# Mutations in a minibinder against a GNAT family N-acetyltransferase

The target was a GNAT family N-acetyltransferase from Gammaproteobacteria.

Target sequence: MTALHICNRDTGVKALHWQTSAFDDLGNRELYAALRLRLEVFAVEQNSLYQDLDNLDQEATHMLAWEDGCLVAYQRCLAPGISYRESAIGRIVVAADARGRQLGRELVRRGIRHNLARWPGQGIRLNAQSYLRAFYQQLGFVAEGEDYRLDGIPHIEMVYAGSG

Starting minibinder sequence: MEVIDVKIDESATNEEIMKRFEEIAEEKGFNVNNPEFVLRGPNGQLLWMIWDSDDGKRRLTARAIREDSGKIRAEVIIAKKN

Modelled complex:
Amino acid sequence: MTALHICNRDTGVKALHWQTSAFDDLGNRELYAALRLRLEVFAVEQNSLYQDLDNLDQEATHMLAWEDGCLVAYQRCLAPGISYRESAIGRIVVAADARGRQLGRELVRRGIRHNLARWPGQGIRLNAQSYLRAFYQQLGFVAEGEDYRLDGIPHIEMVYAGSG
Amino acid sequence: MEVIDVKIDESATNEEIMKRFEEIAEEKGFNVNNPEFVLRGPNGQLLWMIWDSDDGKRRLTARAIREDSGKIRAEVIIAKKN
């Protein structure tokens, strides 16, 4: 841990705690942690130039994974008709020091269960960097359309079918 | 929910696509001068526009993606907002 003091991962028992909360049910510190992790991964690590706070967080279900009081994984889920015809999973991030432990797979699996239960028959859409295509395919998503470029980085929309 | 697949010529500029979305939004009863959100990707590869109706009961979401071949995939969604 350095001068940032964002999270103390030396507090003892390392147990994962999974949280699913509507925006209005998040505490200020939980929301701050989610937004901070998103900024660290997208802006600082990946150099994304786009506005991350798009005013959809207020309508989202937020899914957080905590380890020893530290946020290690996050995503948000949106109802059908907000960003896509289908429901959405987006802002999928895993903290750099927590990668390689299948947390991303478990996070997205939980999002699929959540969205299918809440909006049955509606499907799930996400926008992925193309290098993650195989990862999402193994979780049941199918690429739709062609790649497109954002700052030279290939992206692809992918869909999980709502039924069948 | 209403879903409209919007046909847009590959030669269209980002400004022309935005105007087409604004025309659809106006036809559907939205105030085009008050978008809730607009995101423009560089070189027109991605465009997102969101309007809420004045009575707060409906949302129009429009998106366009310029794919690697140059083809533009565009869609408008109009849904109830709770």

All structures and binding outcomes described here were computed, and none was measured experimentally.

## Round 1: I65F

I65F, in strand 4 of the binder, was predicted to diminish binding sharply relative to the starting design. Isoleucine had rested against target Y148 and E157, whereas phenylalanine kept only Y148. Salt bridges from binder R59 to target E59 and from binder D68 to target R149 also disappeared, although binder K81 picked up E59. The larger ring may have fitted poorly and shifted the interface, and it was discarded.

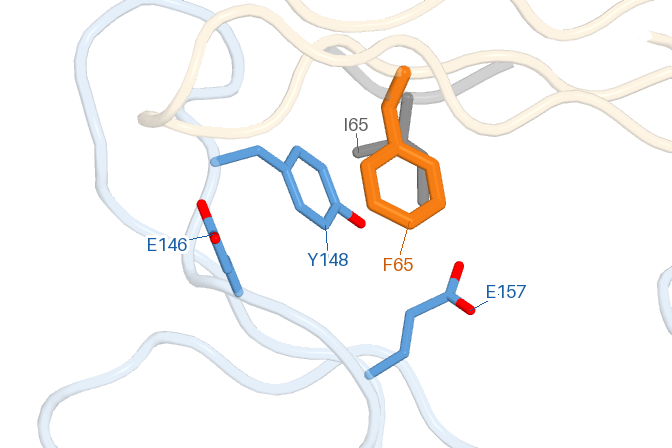
I65F is shown with the old side chain in gray, the new one in orange, and target E146, Y148 and E157 in blue. The close-ups each come from a single predicted structure, whose polar contacts are dashed; the discussion ignores those that don't recur across predictions.

## Round 2: D68N and I77V

D68N in a loop and I77V in strand 5 together left predicted binding about the same. Asparagine preserved the backbone hydrogen bond with target D147 and removed the like-charge pairing there, but gave up the salt bridge to target R149, changes that may have offset each other. The shorter valine still met target G81 and R85 but not Y84. Neither mutation was kept.

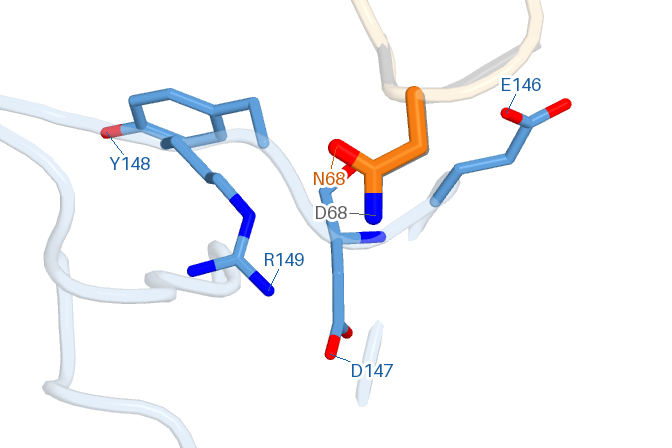
D68N is shown with target E146, D147, Y148 and R149.

## Round 3: R63M and S69Q

The calculation strongly disfavored R63M in strand 4 combined with the loop mutation S69Q. Methionine stayed against target Y84 and avoided arginine's like-charge approach to target R125, but lost the salt bridge to E157. Glutamine touched target E146 without the hydrogen bonds that serine had made. Either polar loss could have been responsible, and both mutations were dropped.

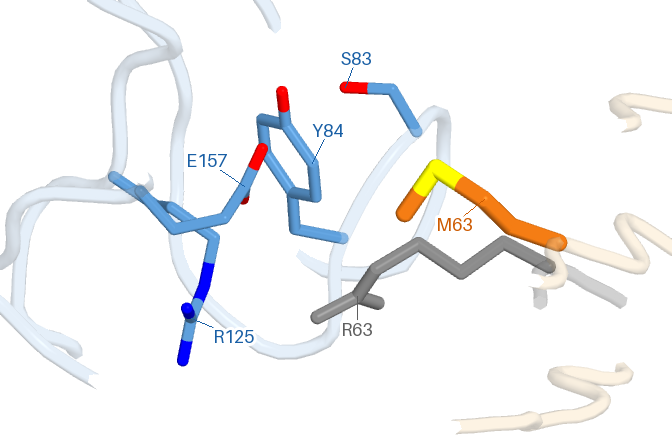
R63M is shown with target S83, Y84, R125 and E157.

## Round 4: T61S and A79T

T61S in strand 4 and A79T in strand 5 were jointly computed to be unfavorable. Binder T61 had hydrogen-bonded to the backbone of target I82 and leaned on S83, while serine only grazed them. Position 79 met target G81 either way, and binder W48 lost contact with target Y84. Threonine's methyl group may have helped orient its hydroxyl at position 61, although A79T could also have contributed. The pair was set aside.

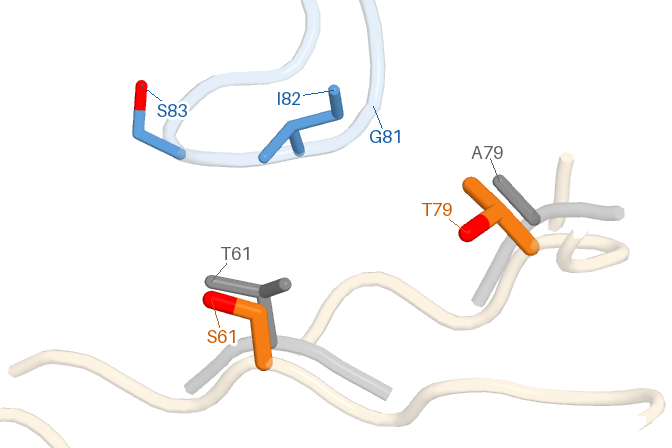
T61S and A79T are shown with target G81, I82 and S83.

## Round 5: E67R and I77M

Combining E67R in strand 4 with I77M in strand 5 was predicted to diminish binding greatly. Despite their shared charge, binder E67 had hydrogen-bonded to the backbone of target E146. Arginine remained beside E146 but formed neither that bond nor a salt bridge. Methionine preserved the contacts with target G81, Y84 and R85, so the lost hydrogen bond was the more evident explanation, though it was not tested separately. Neither change was retained.

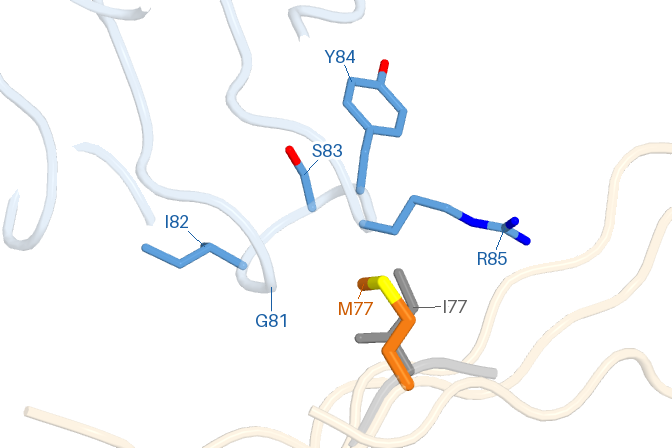
I77M is shown with target G81, I82, S83, Y84 and R85.

## Round 6: G41E and R63F

The loop mutation G41E, together with R63F in strand 4, was computed to be highly unfavorable. Glutamate reached target L150 and hydrogen-bonded to the backbone of D151, but brought its negative charge near that aspartate. Phenylalanine kept target Y84 and lost the salt bridge to E157, as methionine had in round 3. The repetition suggested that this salt bridge mattered, although each round included a second mutation. The starting sequence remained the best design so far.

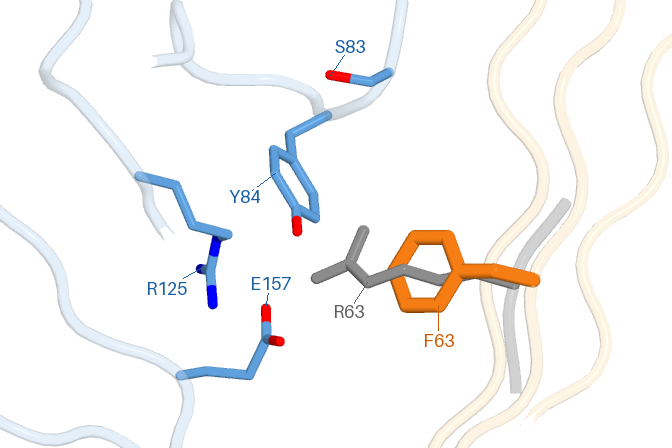
R63F is shown with target S83, Y84, R125 and E157.

## Round 7: G41S

G41S alone was essentially neutral in the calculation. Glycine had made no stable contact from this loop, and serine only brushed target L150. A new hydrogen bond from binder N43 to the backbone of target R149 brought no evident benefit, and glycine was retained.

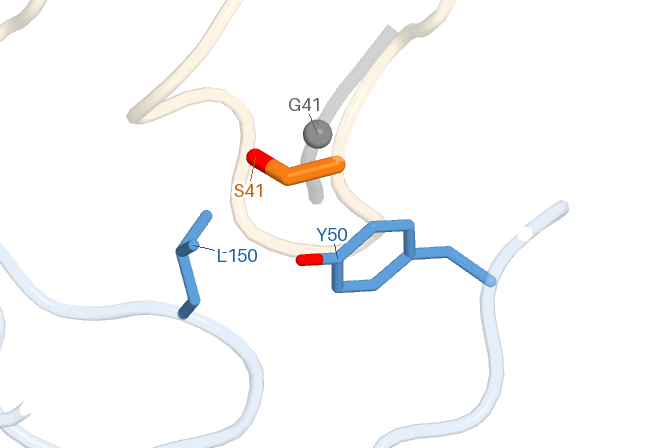
G41S is shown with target Y50 and L150.

## Round 8: E36R and L39F

E36R and L39F, both in strand 2, were predicted to boost binding. Glutamate had scarcely reached target N55, whereas arginine hydrogen-bonded with it and formed a salt bridge to target E59. A long, positive side chain thus appeared to suit this acidic site. Phenylalanine lay against target Y50, as leucine had, and its share of the gain could not be separated from arginine's. The double mutant became the best design so far.

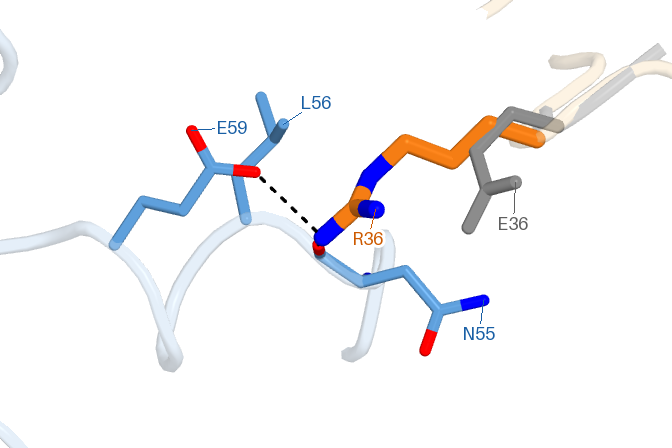
E36R is shown with target N55, L56 and E59.

## Round 9: N43D

Added to that design, the loop mutation N43D was favored by the calculation. Asparagine had only skimmed target D151 and G152. Aspartate hydrogen-bonded to the backbone of both and settled against target R149 and D151. Nearby, binder F39 gained target L150 and binder Q45 gained target Y148, while binder P42 lost target Y50. A carboxylate readily accepts hydrogen bonds from backbone amides, which probably explained how an acidic residue could suit an acidic turn. N43D was carried forward with E36R and L39F.

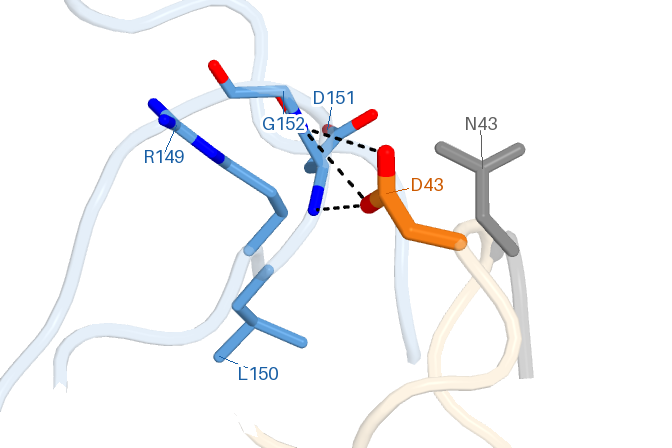
N43D is shown with target R149, L150, D151 and G152.

## Round 10: R59G

R59G, in strand 4, left predicted binding level with that of the best design so far, now the triple mutant. Glycine gave up the salt bridge to target E59, but binder K81 formed one in its place. With binder R36 also engaging that glutamate, the arginine at position 59 may have been redundant. The mutation was not adopted.

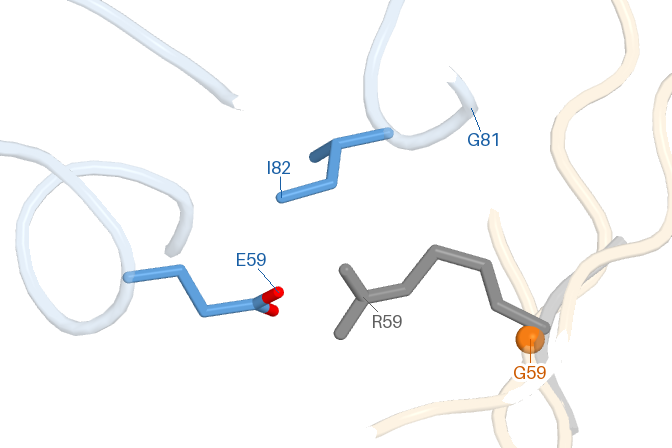
R59G is shown with target E59, G81 and I82.

## Round 11: F39M and E67M

F39M in strand 2, paired with E67M in strand 4, was disfavored by the calculation. Binder M39 kept target Y50 but lost L150, and neighboring contacts with target Y148 and D151 fell away. Binder M67 lacked the hydrogen bond to the backbone of target E146, as arginine had in round 5. The loss of the broad ring, the hydrogen bond or both could have accounted for the result, and the pair was rejected.

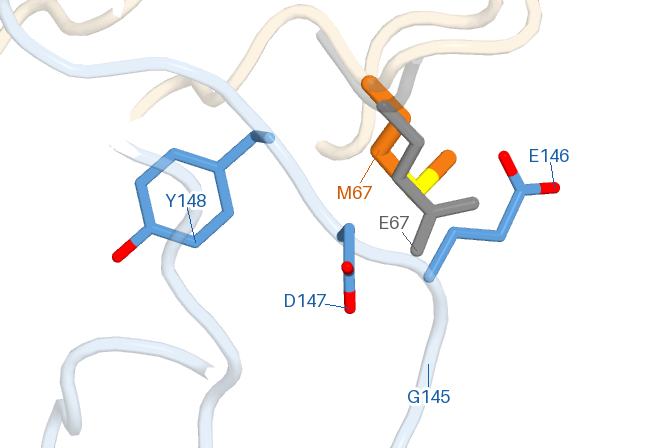
E67M is shown with target G145, E146, D147 and Y148.

## Round 12: L46P and W48I

The strand 3 mutations L46P and W48I were together predicted to diminish binding. Proline held on to target L150 but not Y148, and isoleucine made neither of tryptophan's contacts with target S83 and Y84. Binder D43 and Q45 also stopped resting against target R149. Proline lacks an amide hydrogen and often distorts strands, so it may have displaced the adjoining loop. Both mutations were discarded.

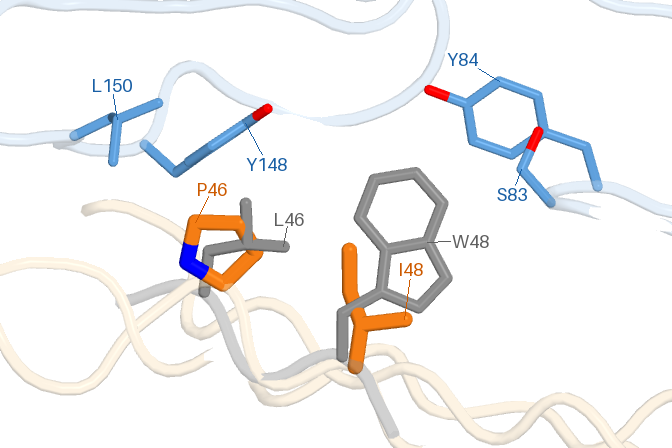
L46P and W48I are shown with target S83, Y84, Y148 and L150.

## Round 13: P42K

The loop mutation P42K made no appreciable difference to predicted binding. Proline had sat against target D151, and lysine formed a salt bridge with it instead. The cost of desolvating and ordering a flexible lysine may have canceled the attraction. Proline stayed in the design.

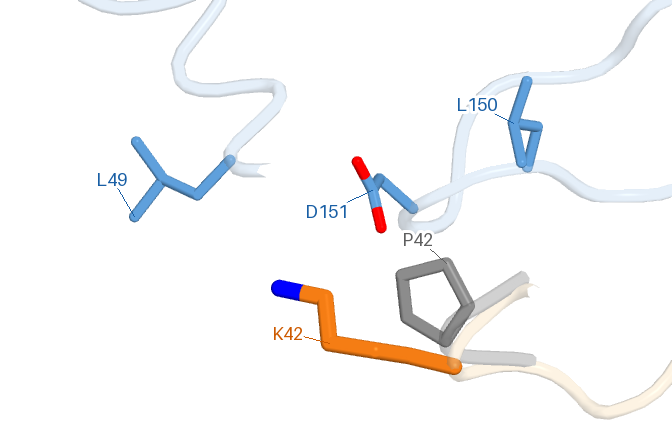
P42K is shown with target L49, L150 and D151.

## Round 14: W48M

W48M, in strand 3, was computed to be roughly neutral. Methionine lost target Y84 and made only glancing contact with S83, so tryptophan's packing appeared dispensable. This pointed toward L46P as the larger liability in round 12, although the branched isoleucine need not have behaved like methionine. W48M was not kept.

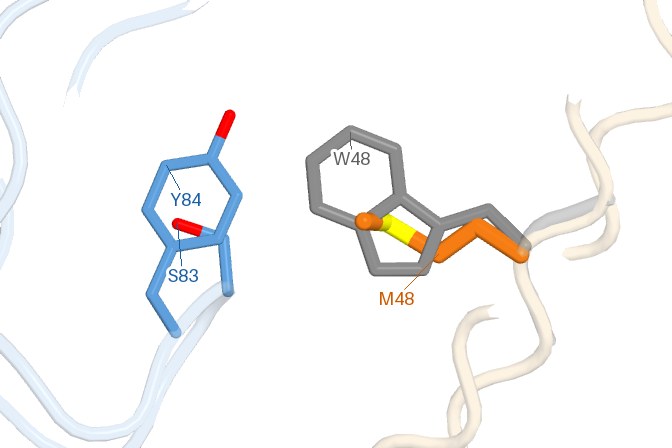
W48M is shown with target S83 and Y84.

## Round 15: R66L

With R66L in strand 4, predicted binding was about unchanged. Both side chains lay at the very limit of contact with target Y148, consistent with a peripheral position. The backbone of binder S69 lost its hydrogen bond to target E146 at no evident cost. The mutation was not carried forward.

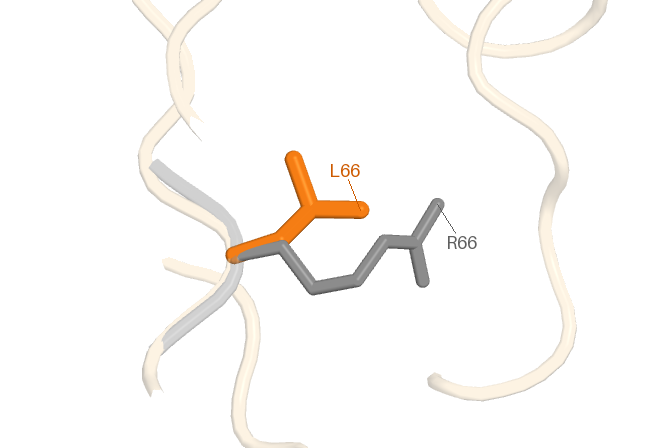
R66L is shown with no target residue near enough to be drawn.

## Final design: E36R, L39F and N43D

The overall best design came from round 9 and carried E36R, L39F and N43D. It was favored over the starting design, and its interface was predicted with confidence.

Final sequence: MEVIDVKIDESATNEEIMKRFEEIAEEKGFNVNNPRFVFRGPDGQLLWMIWDSDDGKRRLTARAIREDSGKIRAEVIIAKKN

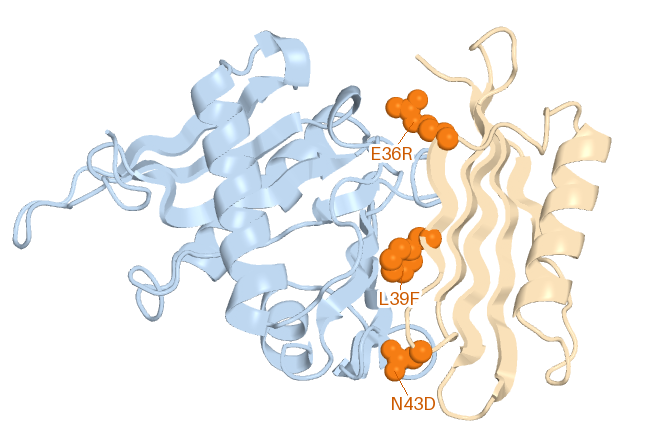
The whole final complex is shown with the target in pale blue, the binder in pale orange and the side chains of E36R, L39F and N43D as orange spheres.

## What the predictions favored against this target

The predictions favored polar side chains that engaged the target's backbone. The clearest case was aspartate at binder position 43, bonded to target D151 and G152. Paired mutations also supported threonine at 61 for target I82 and glutamate at 67 for target E146, with serine at 69 bonding to E146 as well.

On similarly paired evidence, the calculation preferred arginine at binder positions 36 and 63, opposite target E59 and E157, along with phenylalanine at 39 against target Y50 and L150 and leucine at 46 against Y148 and L150. A single mutation supported isoleucine over a bulky ring at 65, beside target Y148 and E157. Binder positions 41, 42, 48, 59 and 66 each tolerated a substitution without predicted gain.

The predictions argued against phenylalanine at 65, nonpolar residues at 63, proline at 46 and the loss of hydrogen bonds to the target's backbone. Charge matching alone was a poor guide: beside target D151, an added lysine changed little, whereas an added aspartate was predicted to boost binding.